Reshaping a minibinder against a DUF427 protein

The starting design was an 88-residue minibinder that laid its first strand alongside a strand of its target, a DUF427 domain-containing protein from Alcanivoracaceae. All the structures here were predicted by computer, and every outcome was calculated from the modelled interface rather than measured.

Target sequence: MKAIWQGHVLAASNHVIFMGGQHFFPPESVRRNFLVPSERRTRDDWRGEICYFHLQSEDRQITDAAWYYPAPVDDVAAISGYIAFGEGVVIGH

Starting binder: MLEKLKEVIKRVEEAIERFKKEKGVEVIIASMYFELIRDEGEIIIIIHIFIEPIEEKLKEELERELMKIAEEFNVKISLEMVPKRKNR

Predicted starting complex, target first:
């Protein structure tokens, strides 16, 4: 599976987890040079605290366009640290 | 759970490599992903595997090998062929 933005491959892995309508990429599969840490924190009633990244290229930024769960609840612990991407990112083969 | 998913992928990759050698055929994995579905308080795990086209009979034989892994790990496995450059 690949995550593509502006023709850039943000992430590629065969270990992607699809759950709750979202594609979660292993953190080691993600190209961090497109990610800028965000100060935003929210909480998902089902999975716990959510931390965010901005997507950044040379000429564009999308605010809070990627996220992860640093400490999800036990029955979804498999996605701990896995990164999901928002609208504007194309997921494909 | 994450260790189970990693082990299943390892077993799938090993089975595909053995199949390639035994049948003398090329099998190219286009992609794989896990689908996790919460159903009645349990998690259902589906491994989706996409390969470049091969003979249908060979695909069926590969599916039978992968189903042994599915039963061993109590998961589901889906094997599909993904045409590349259909208009080429």
């Amino acid at each position: 599976m690949k995550a593509i933005w502006q023709g850039h491959v943000l992430a590629a892995s065969n270990h992607v987890i699809f759950m709750g309508g979202q594609h979660f990429f292993p953190p080691e599969s993600v190209r961090r040079n497109f990610l800028v840490p965000s100060e935003r924190r929210t909480r998902d009633d089902w999975r716990g605290e959510i931390c965010y990244f901005h997507l950044q290229s040379e000429d564009r930024q999308i605010t809070d366009a990627a996220w992860y769960y640093p400490a999800p609840v036990d029955d979804v612990a498999a996605i701990s640290g896995y990164i999901a991407f928002g609208e504007g990112v194309v997921i494909g083969h | 759970m994450l260790e189970k998913l990693k082990e299943v992928i390892k077993r799938v990759e090993e089975a595909i490599e053995r199949f390639k050698k035994e049948k003398g055929v090329e099998v190219i994995i286009a992609s794989m992903y896990f689908e996790l579905i919460r159903d009645e308080g349990e998690i259902i795990i589906i491994i989706h595997i996409f390969i470049e086209p091969i003979e249908e009979k060979l695909k069926e034989e590969l599916e039978r090998e992968l189903m042994k892994i599915a039963e061993e790990f109590n998961v589901k496995i889906s094997l599909e062929m993904v045409p590349k450059r259909k208009n080429r």

Backbone hydrogen bonds joined binder M32, F34 and L36 to target N14, V16 and F18. Around this pairing, binder Y33 rested on target M1, V16 and F18, while the binder's first helix reached target H15 and I17. Further out, binder R38 formed a salt bridge with target D75, and binder S31 and F50 met target H93. Each mutant was made from the best design so far, called the template, and compared with it.

The first mutant carried L2->F, K6->D and V82->D. Binder L2 had grazed target A78 and Y82, V82 had grazed H93, and K6 had no regular partner. Computed binding went down. The mutant could not be placed reliably on the target, so its contacts offered no explanation.

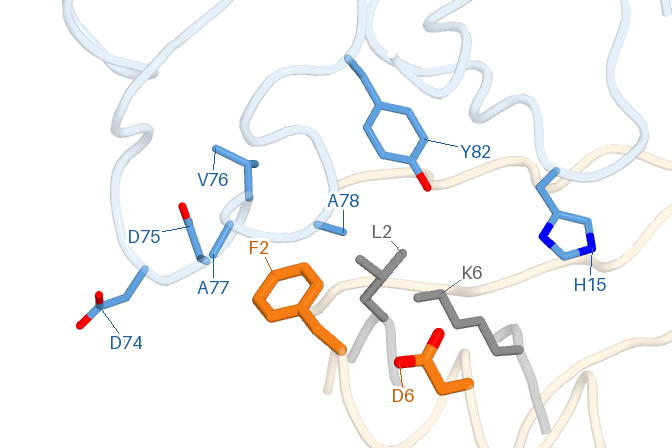
L2->F and K6->D near target H15, A78 and Y82, with old side chains in gray, new ones in orange and target residues in blue. In every panel, a dashed line is a polar contact in that particular model; a bond that most other predictions lack is treated as absent in the text.

Next came S31->Q, M32->N and Y33->F, along the pairing strand. Binder S31 had hydrogen-bonded to target H93, M32 had lain against N14, and Y33 had covered target M1, V16 and F18. Computed binding fell. F33 kept the tyrosine's partners, but Q31 and N32 only skimmed theirs. Binder I43 gained a contact with target D75, while the salt bridge and the helix contacts with target H15 and I17 disappeared. A looser fit at the start of the strand may have shifted the whole binder.

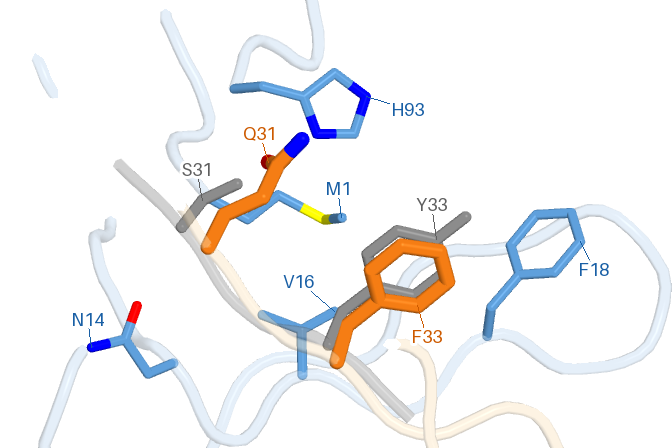
Y33->F and S31->Q with target M1, V16, F18 and H93.

F50->L and V82->Q changed two binder residues around target H93, which F50 had pressed against and V82 had just reached. The pair lowered computed binding and left the binder's position uncertain, with no contacts to show which replacement mattered.

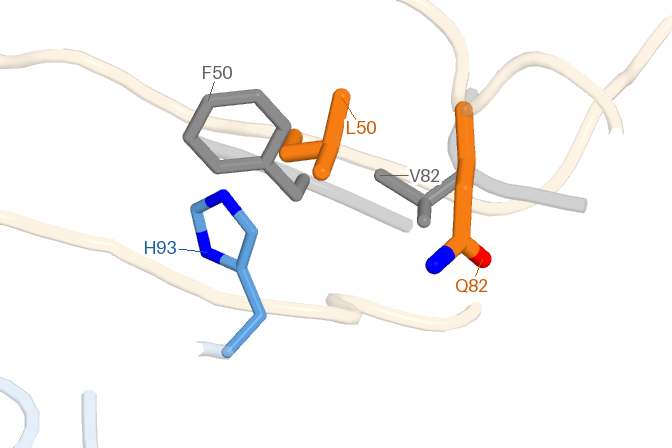
F50->L and V82->Q beside target H93.

Another mutant combined L5->F, R38->I and I43->F. Binder L5 had sat on target I17, while R38 had paired with target D75 and I43 had lightly touched it. Computed binding dropped sharply, and no dependable arrangement emerged. The larger rings may have crowded the interface, though their effects could not be separated from the removal of the arginine.

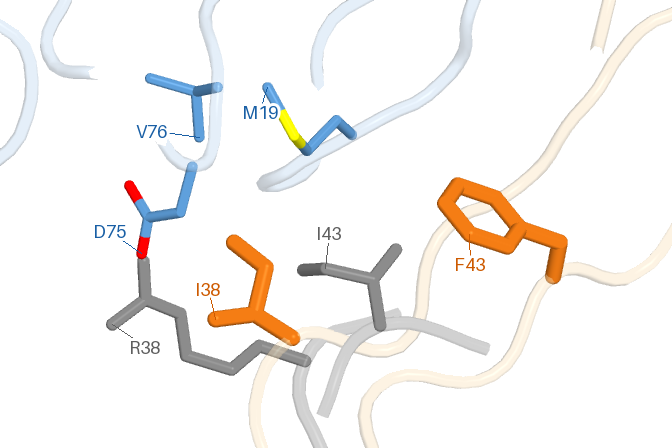
R38->I and I43->F, overlaid on the template's pose, near target M19, D75 and V76.

L36->Y and F50->D followed. Binder L36 had nestled against target I17 and M19 while bonding to the F18 backbone, and F50 had leaned on H93. This brought a large fall in computed binding, with no trustworthy model of the complex. Tyrosine may have been too bulky and polar for the leucine's greasy niche, although the new aspartate could also have contributed.

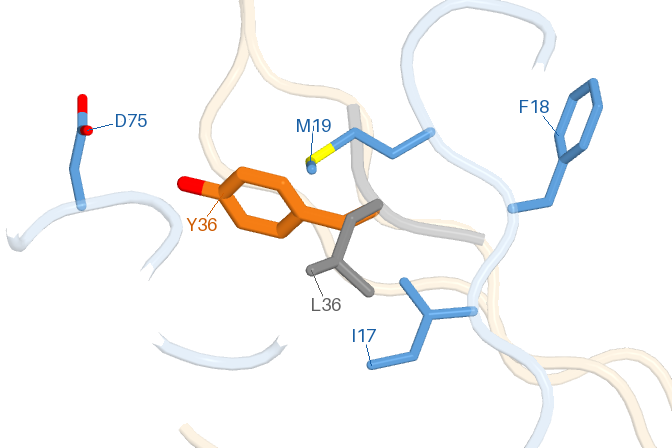
L36->Y, overlaid on the template's pose, with target I17, F18 and M19.

L2->Y, M32->L and F50->M replaced the binder residues that had brushed target A78 and Y82, lain on N14 and met H93, respectively. Computed binding went down. All three new side chains were largely hydrophobic, yet the binder found no clear position, and the cause remained unresolved.

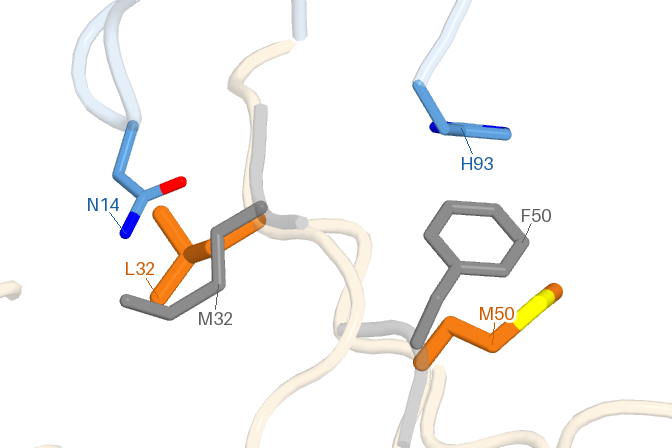
M32->L and F50->M with target N14 and H93.

F50->N was then paired with E63->K. Binder F50 had rested on target H93, whereas E63, in the second helix, had no lasting contact. Computed binding went up, and this mutant became the template. N50 still lay against H93, now joined by binder V82, and binder I43 settled on target D75, although F34 lost its packing on target H15 and I17. K63 found no partner. Asparagine may have suited the polar histidine and made room for V82, but the charge reversal could also have helped.

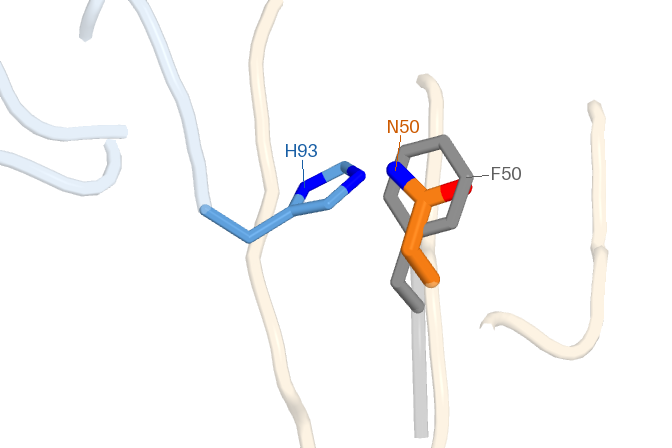
F50->N next to target H93.

On that template came L2->K and I47->V. Binder L2 had been resting on target A78, and I47 had no consistent contact. Computed binding rose, so both replacements were kept. Binder K2 stretched across target A78 and Y82 and hydrogen-bonded to the S80 backbone, while F34 regained target H15 and I17. Lysine plausibly fitted because its long carbon chain can pack while its tip donates a hydrogen bond. V47 stayed off the interface, though an indirect effect was possible.

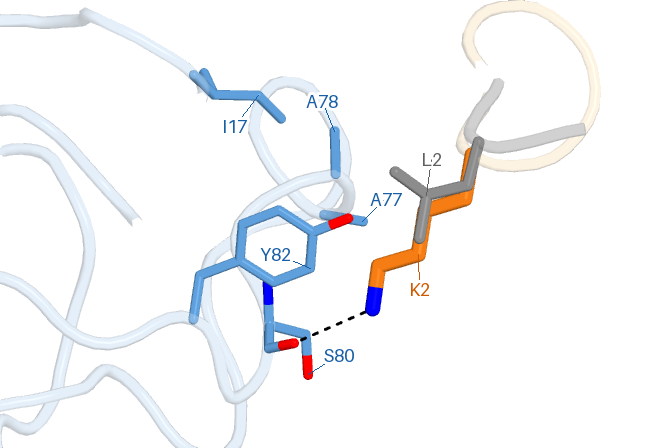
L2->K among target A78, S80 and Y82.

The next replacements were K10->R and R38->P. Binder K10 had no stable partner, but in this template R38 lay against target W46 as well as bridging to D75. Computed binding increased, and both were carried forward. Neither new residue held a steady contact in this comparison, so the contacts did not explain the gain. Proline may have stiffened the end of the strand. The salt bridge, at least, appeared dispensable.

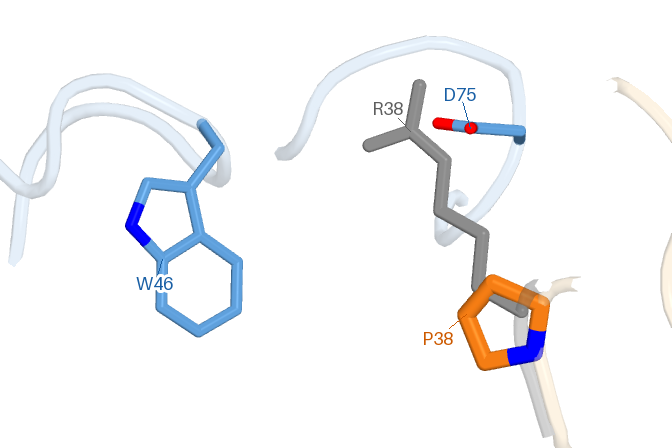
R38->P with target W46 and D75.

I9->E and M32->I changed the binder residues facing two adjacent target positions: I9 had touched H15, and M32 had packed and hydrogen-bonded with N14. Computed binding plunged, and the complex could not be modelled with confidence. A charge at a packing position may have been costly, as may isoleucine's branch close to the backbone.

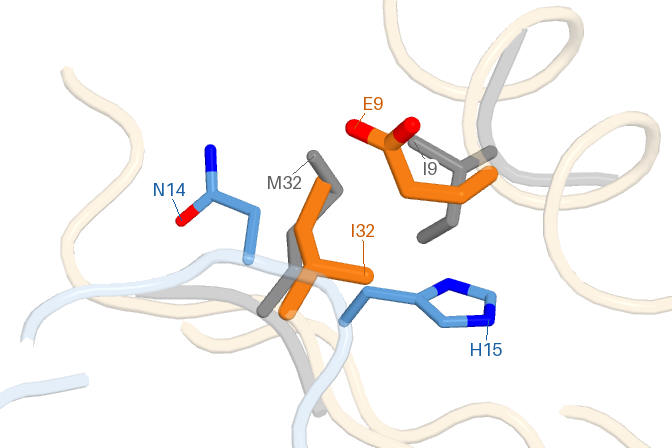
M32->I and I9->E beside target N14 and H15.

I9->L came with K76->E and K84->P. Of the three old binder residues, only I9 had a regular partner, target H15. Computed binding was essentially unchanged, and the template stayed. L9 reached target N14 as well as H15, while E76 and P84 remained out of contact. Either the wider packing was worth little or another replacement offset it.

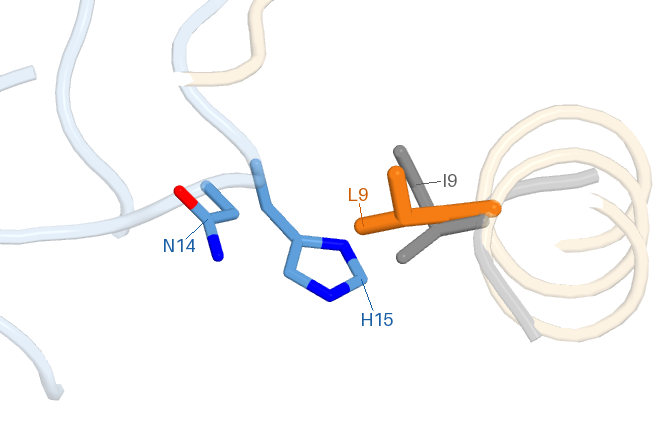
I9->L against target N14 and H15.

M32->I was also tried with K2->I. Here binder K2 had rested on target A78, and M32 had held its usual place on target N14. Computed binding fell a long way, leaving no credible pose. Isoleucine lacks lysine's reach and polar tip, which may have mattered at position 2. Both mutants containing I32 had now fared badly, but neither isolated its effect.

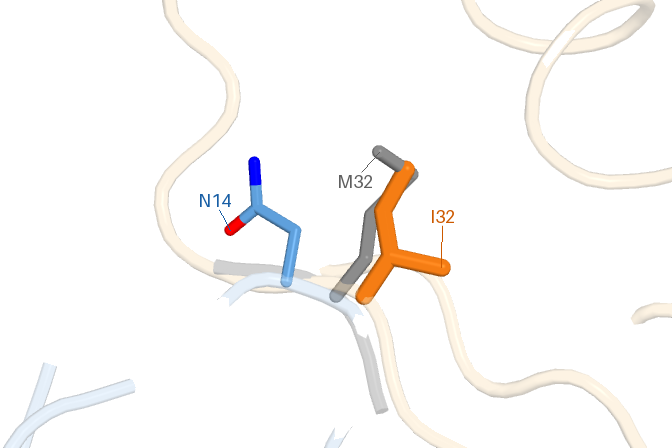
M32->I next to target N14.

K6->E and M32->Y replaced a binder lysine that had brushed target H15 and the methionine on target N14. Computed binding went down steeply. Y32 spread over N14 and H15, but the backbone hydrogen bond to N14 was gone, and E6 had no steady partner. Binder L5, I9 and S31 also lost contact with target I17, H15 and M1, respectively. The large ring may have gained its place by pushing the helix aside.

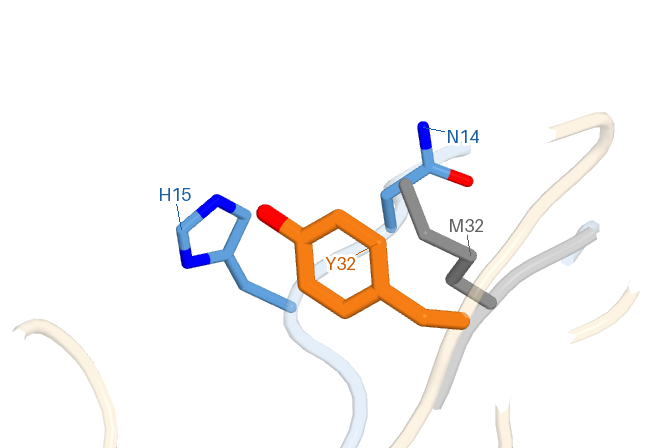
M32->Y against target N14 and H15.

I9->R and F34->M were tried together. Both old binder residues had touched target H15, and F34 had also covered I17 and made backbone bonds with V16 and F18. The loss in computed binding was large, and no reliable placement remained. Flexible methionine may have been a poor substitute for the flat ring, and arginine added a charge to the same cluster.

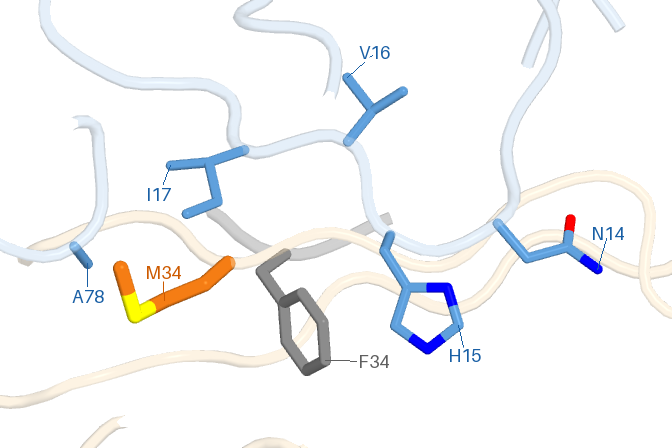
F34->M, overlaid on the template's pose, with target H15, V16 and I17.

I9->L and K84->P returned, this time with R85->E. Binder I9 had leaned on target H15, while the loop residues K84 and R85 had no regular partners. Computed binding went up, and all three replacements entered the template. L9 again covered target N14 and H15, P84 stayed clear, and E85 just reached target K2. Since the related mutant with K76->E had made no difference, the gain probably came from adding E85 or from keeping binder K76. A negative charge in place of a positive one could suit the nearby target lysine, though the contact was faint.

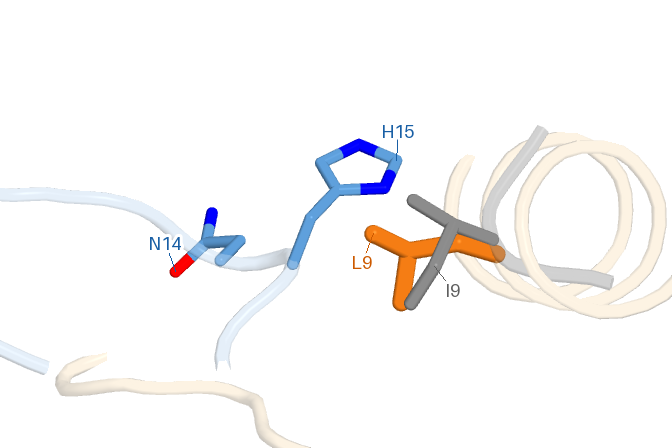
I9->L beside target N14 and H15.

E13->S and F34->S put serines in the binder's first helix and first strand. E13 had skimmed target N14, and F34 had lain over target H15 and I17 in the middle of the strand pairing. Computed binding dropped heavily, and the binder's position became unclear. Serine can make the same backbone bonds in principle, so the missing ring was a likely cause, although the change at position 13 could have added to it.

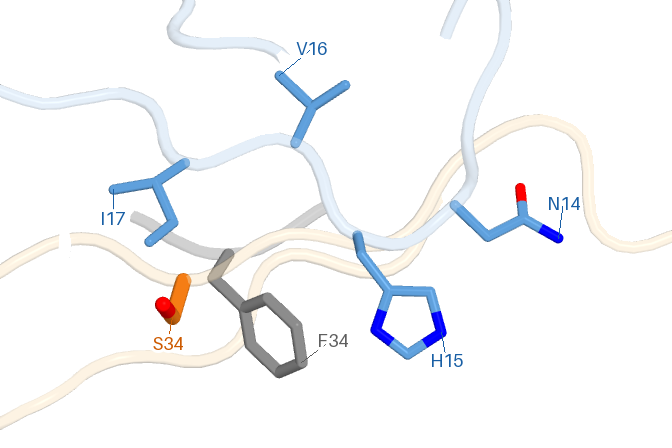
F34->S, overlaid on the template's pose, near target H15, V16 and I17.

L9->S was combined with F34->W. Binder L9 had covered target N14 and H15, with F34 alongside it on target H15 and I17. Down went computed binding, by a wide margin, and no convincing complex was predicted. Tryptophan may have been too large for the space that phenylalanine filled, and serine too small to supply the leucine's packing.

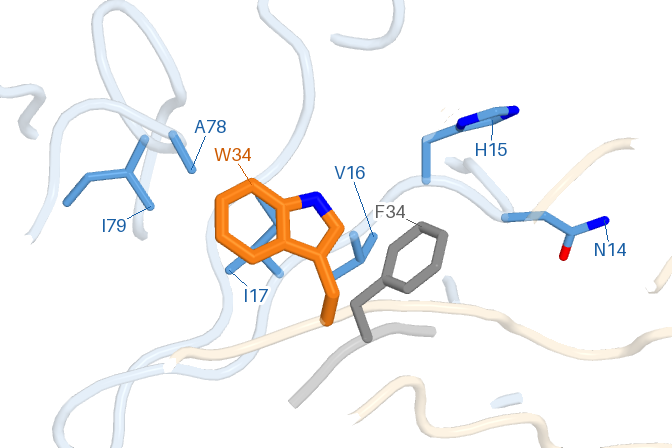
F34->W, overlaid on the template's pose, among target H15, I17, A78 and I79.

K2->N and V82->S acted on two separate patches. Binder K2 had spanned target A78 and Y82 and bonded to the S80 backbone, while binder V82 had sat against target H93. Computed binding declined sharply, with the pose too uncertain to read. Asparagine may have been too short to do the lysine's work, and serine may have given up useful packing on the histidine.

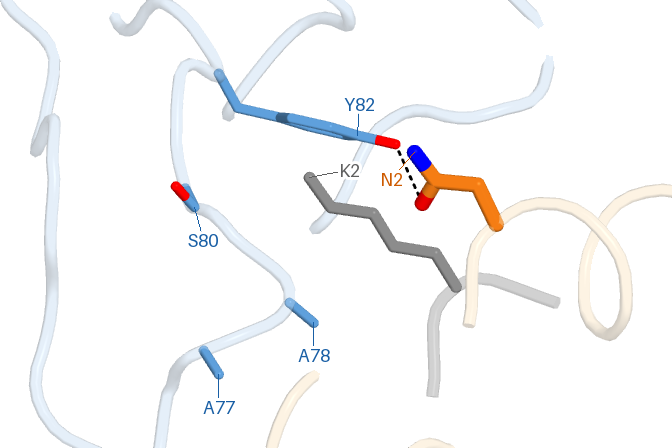
K2->N with target A77, A78, S80 and Y82.

The best design overall was the template completed by I9->L, K84->P and R85->E. It also carried F50->N, E63->K, L2->K, I47->V, K10->R and R38->P. Its computed binding was far above that of the starting design, and its interface was predicted with confidence. In this model the original strand pairing was intact, and binder P38 rested on target M19.

Final binder: MKEKLKEVLRRVEEAIERFKKEKGVEVIIASMYFELIPDEGEIIIIVHINIEPIEEKLKEELKRELMKIAEEFNVKISLEMVPPEKNR

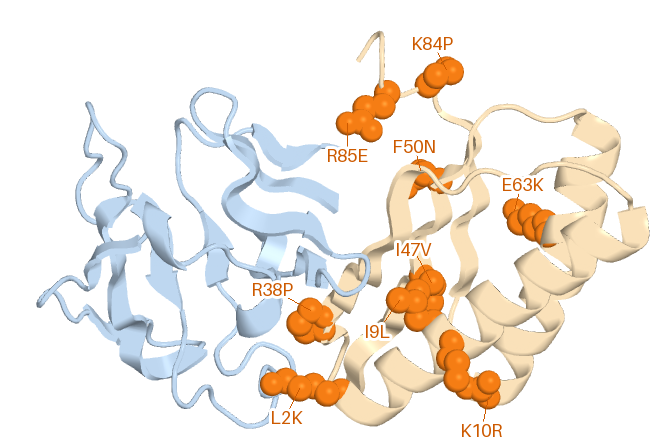
The whole final complex, with the target in pale blue, the binder in pale orange and the side chains that differ from the start as orange spheres.

Against this target, the predictions favored a binder strand that paired with the stretch from N14 to F18 and covered it with well-sized hydrophobic side chains. That meant binder M32 on target N14, Y33 on target M1, V16 and F18, F34 on target H15 and I17, and L36 on target I17 and M19. Leucines at binder positions 5 and 9 supported this patch from the helix. At the edges, the models favored a long side chain able to donate a hydrogen bond, such as lysine, at binder position 2, and the compact trio of binder S31, N50 and V82 around target H93. The salt bridge to target D75 was not needed.

The predictions disfavored mutants that replaced binder M32 or F34, put a charged or small polar residue at position 9, placed bulky rings at 2, 5 or 36, or made 82 polar. Each of those replacements came with others, so these were patterns across mutants rather than verdicts on single residues. Every gain in computed binding left binder residues 31 to 36 unchanged and came from changes elsewhere.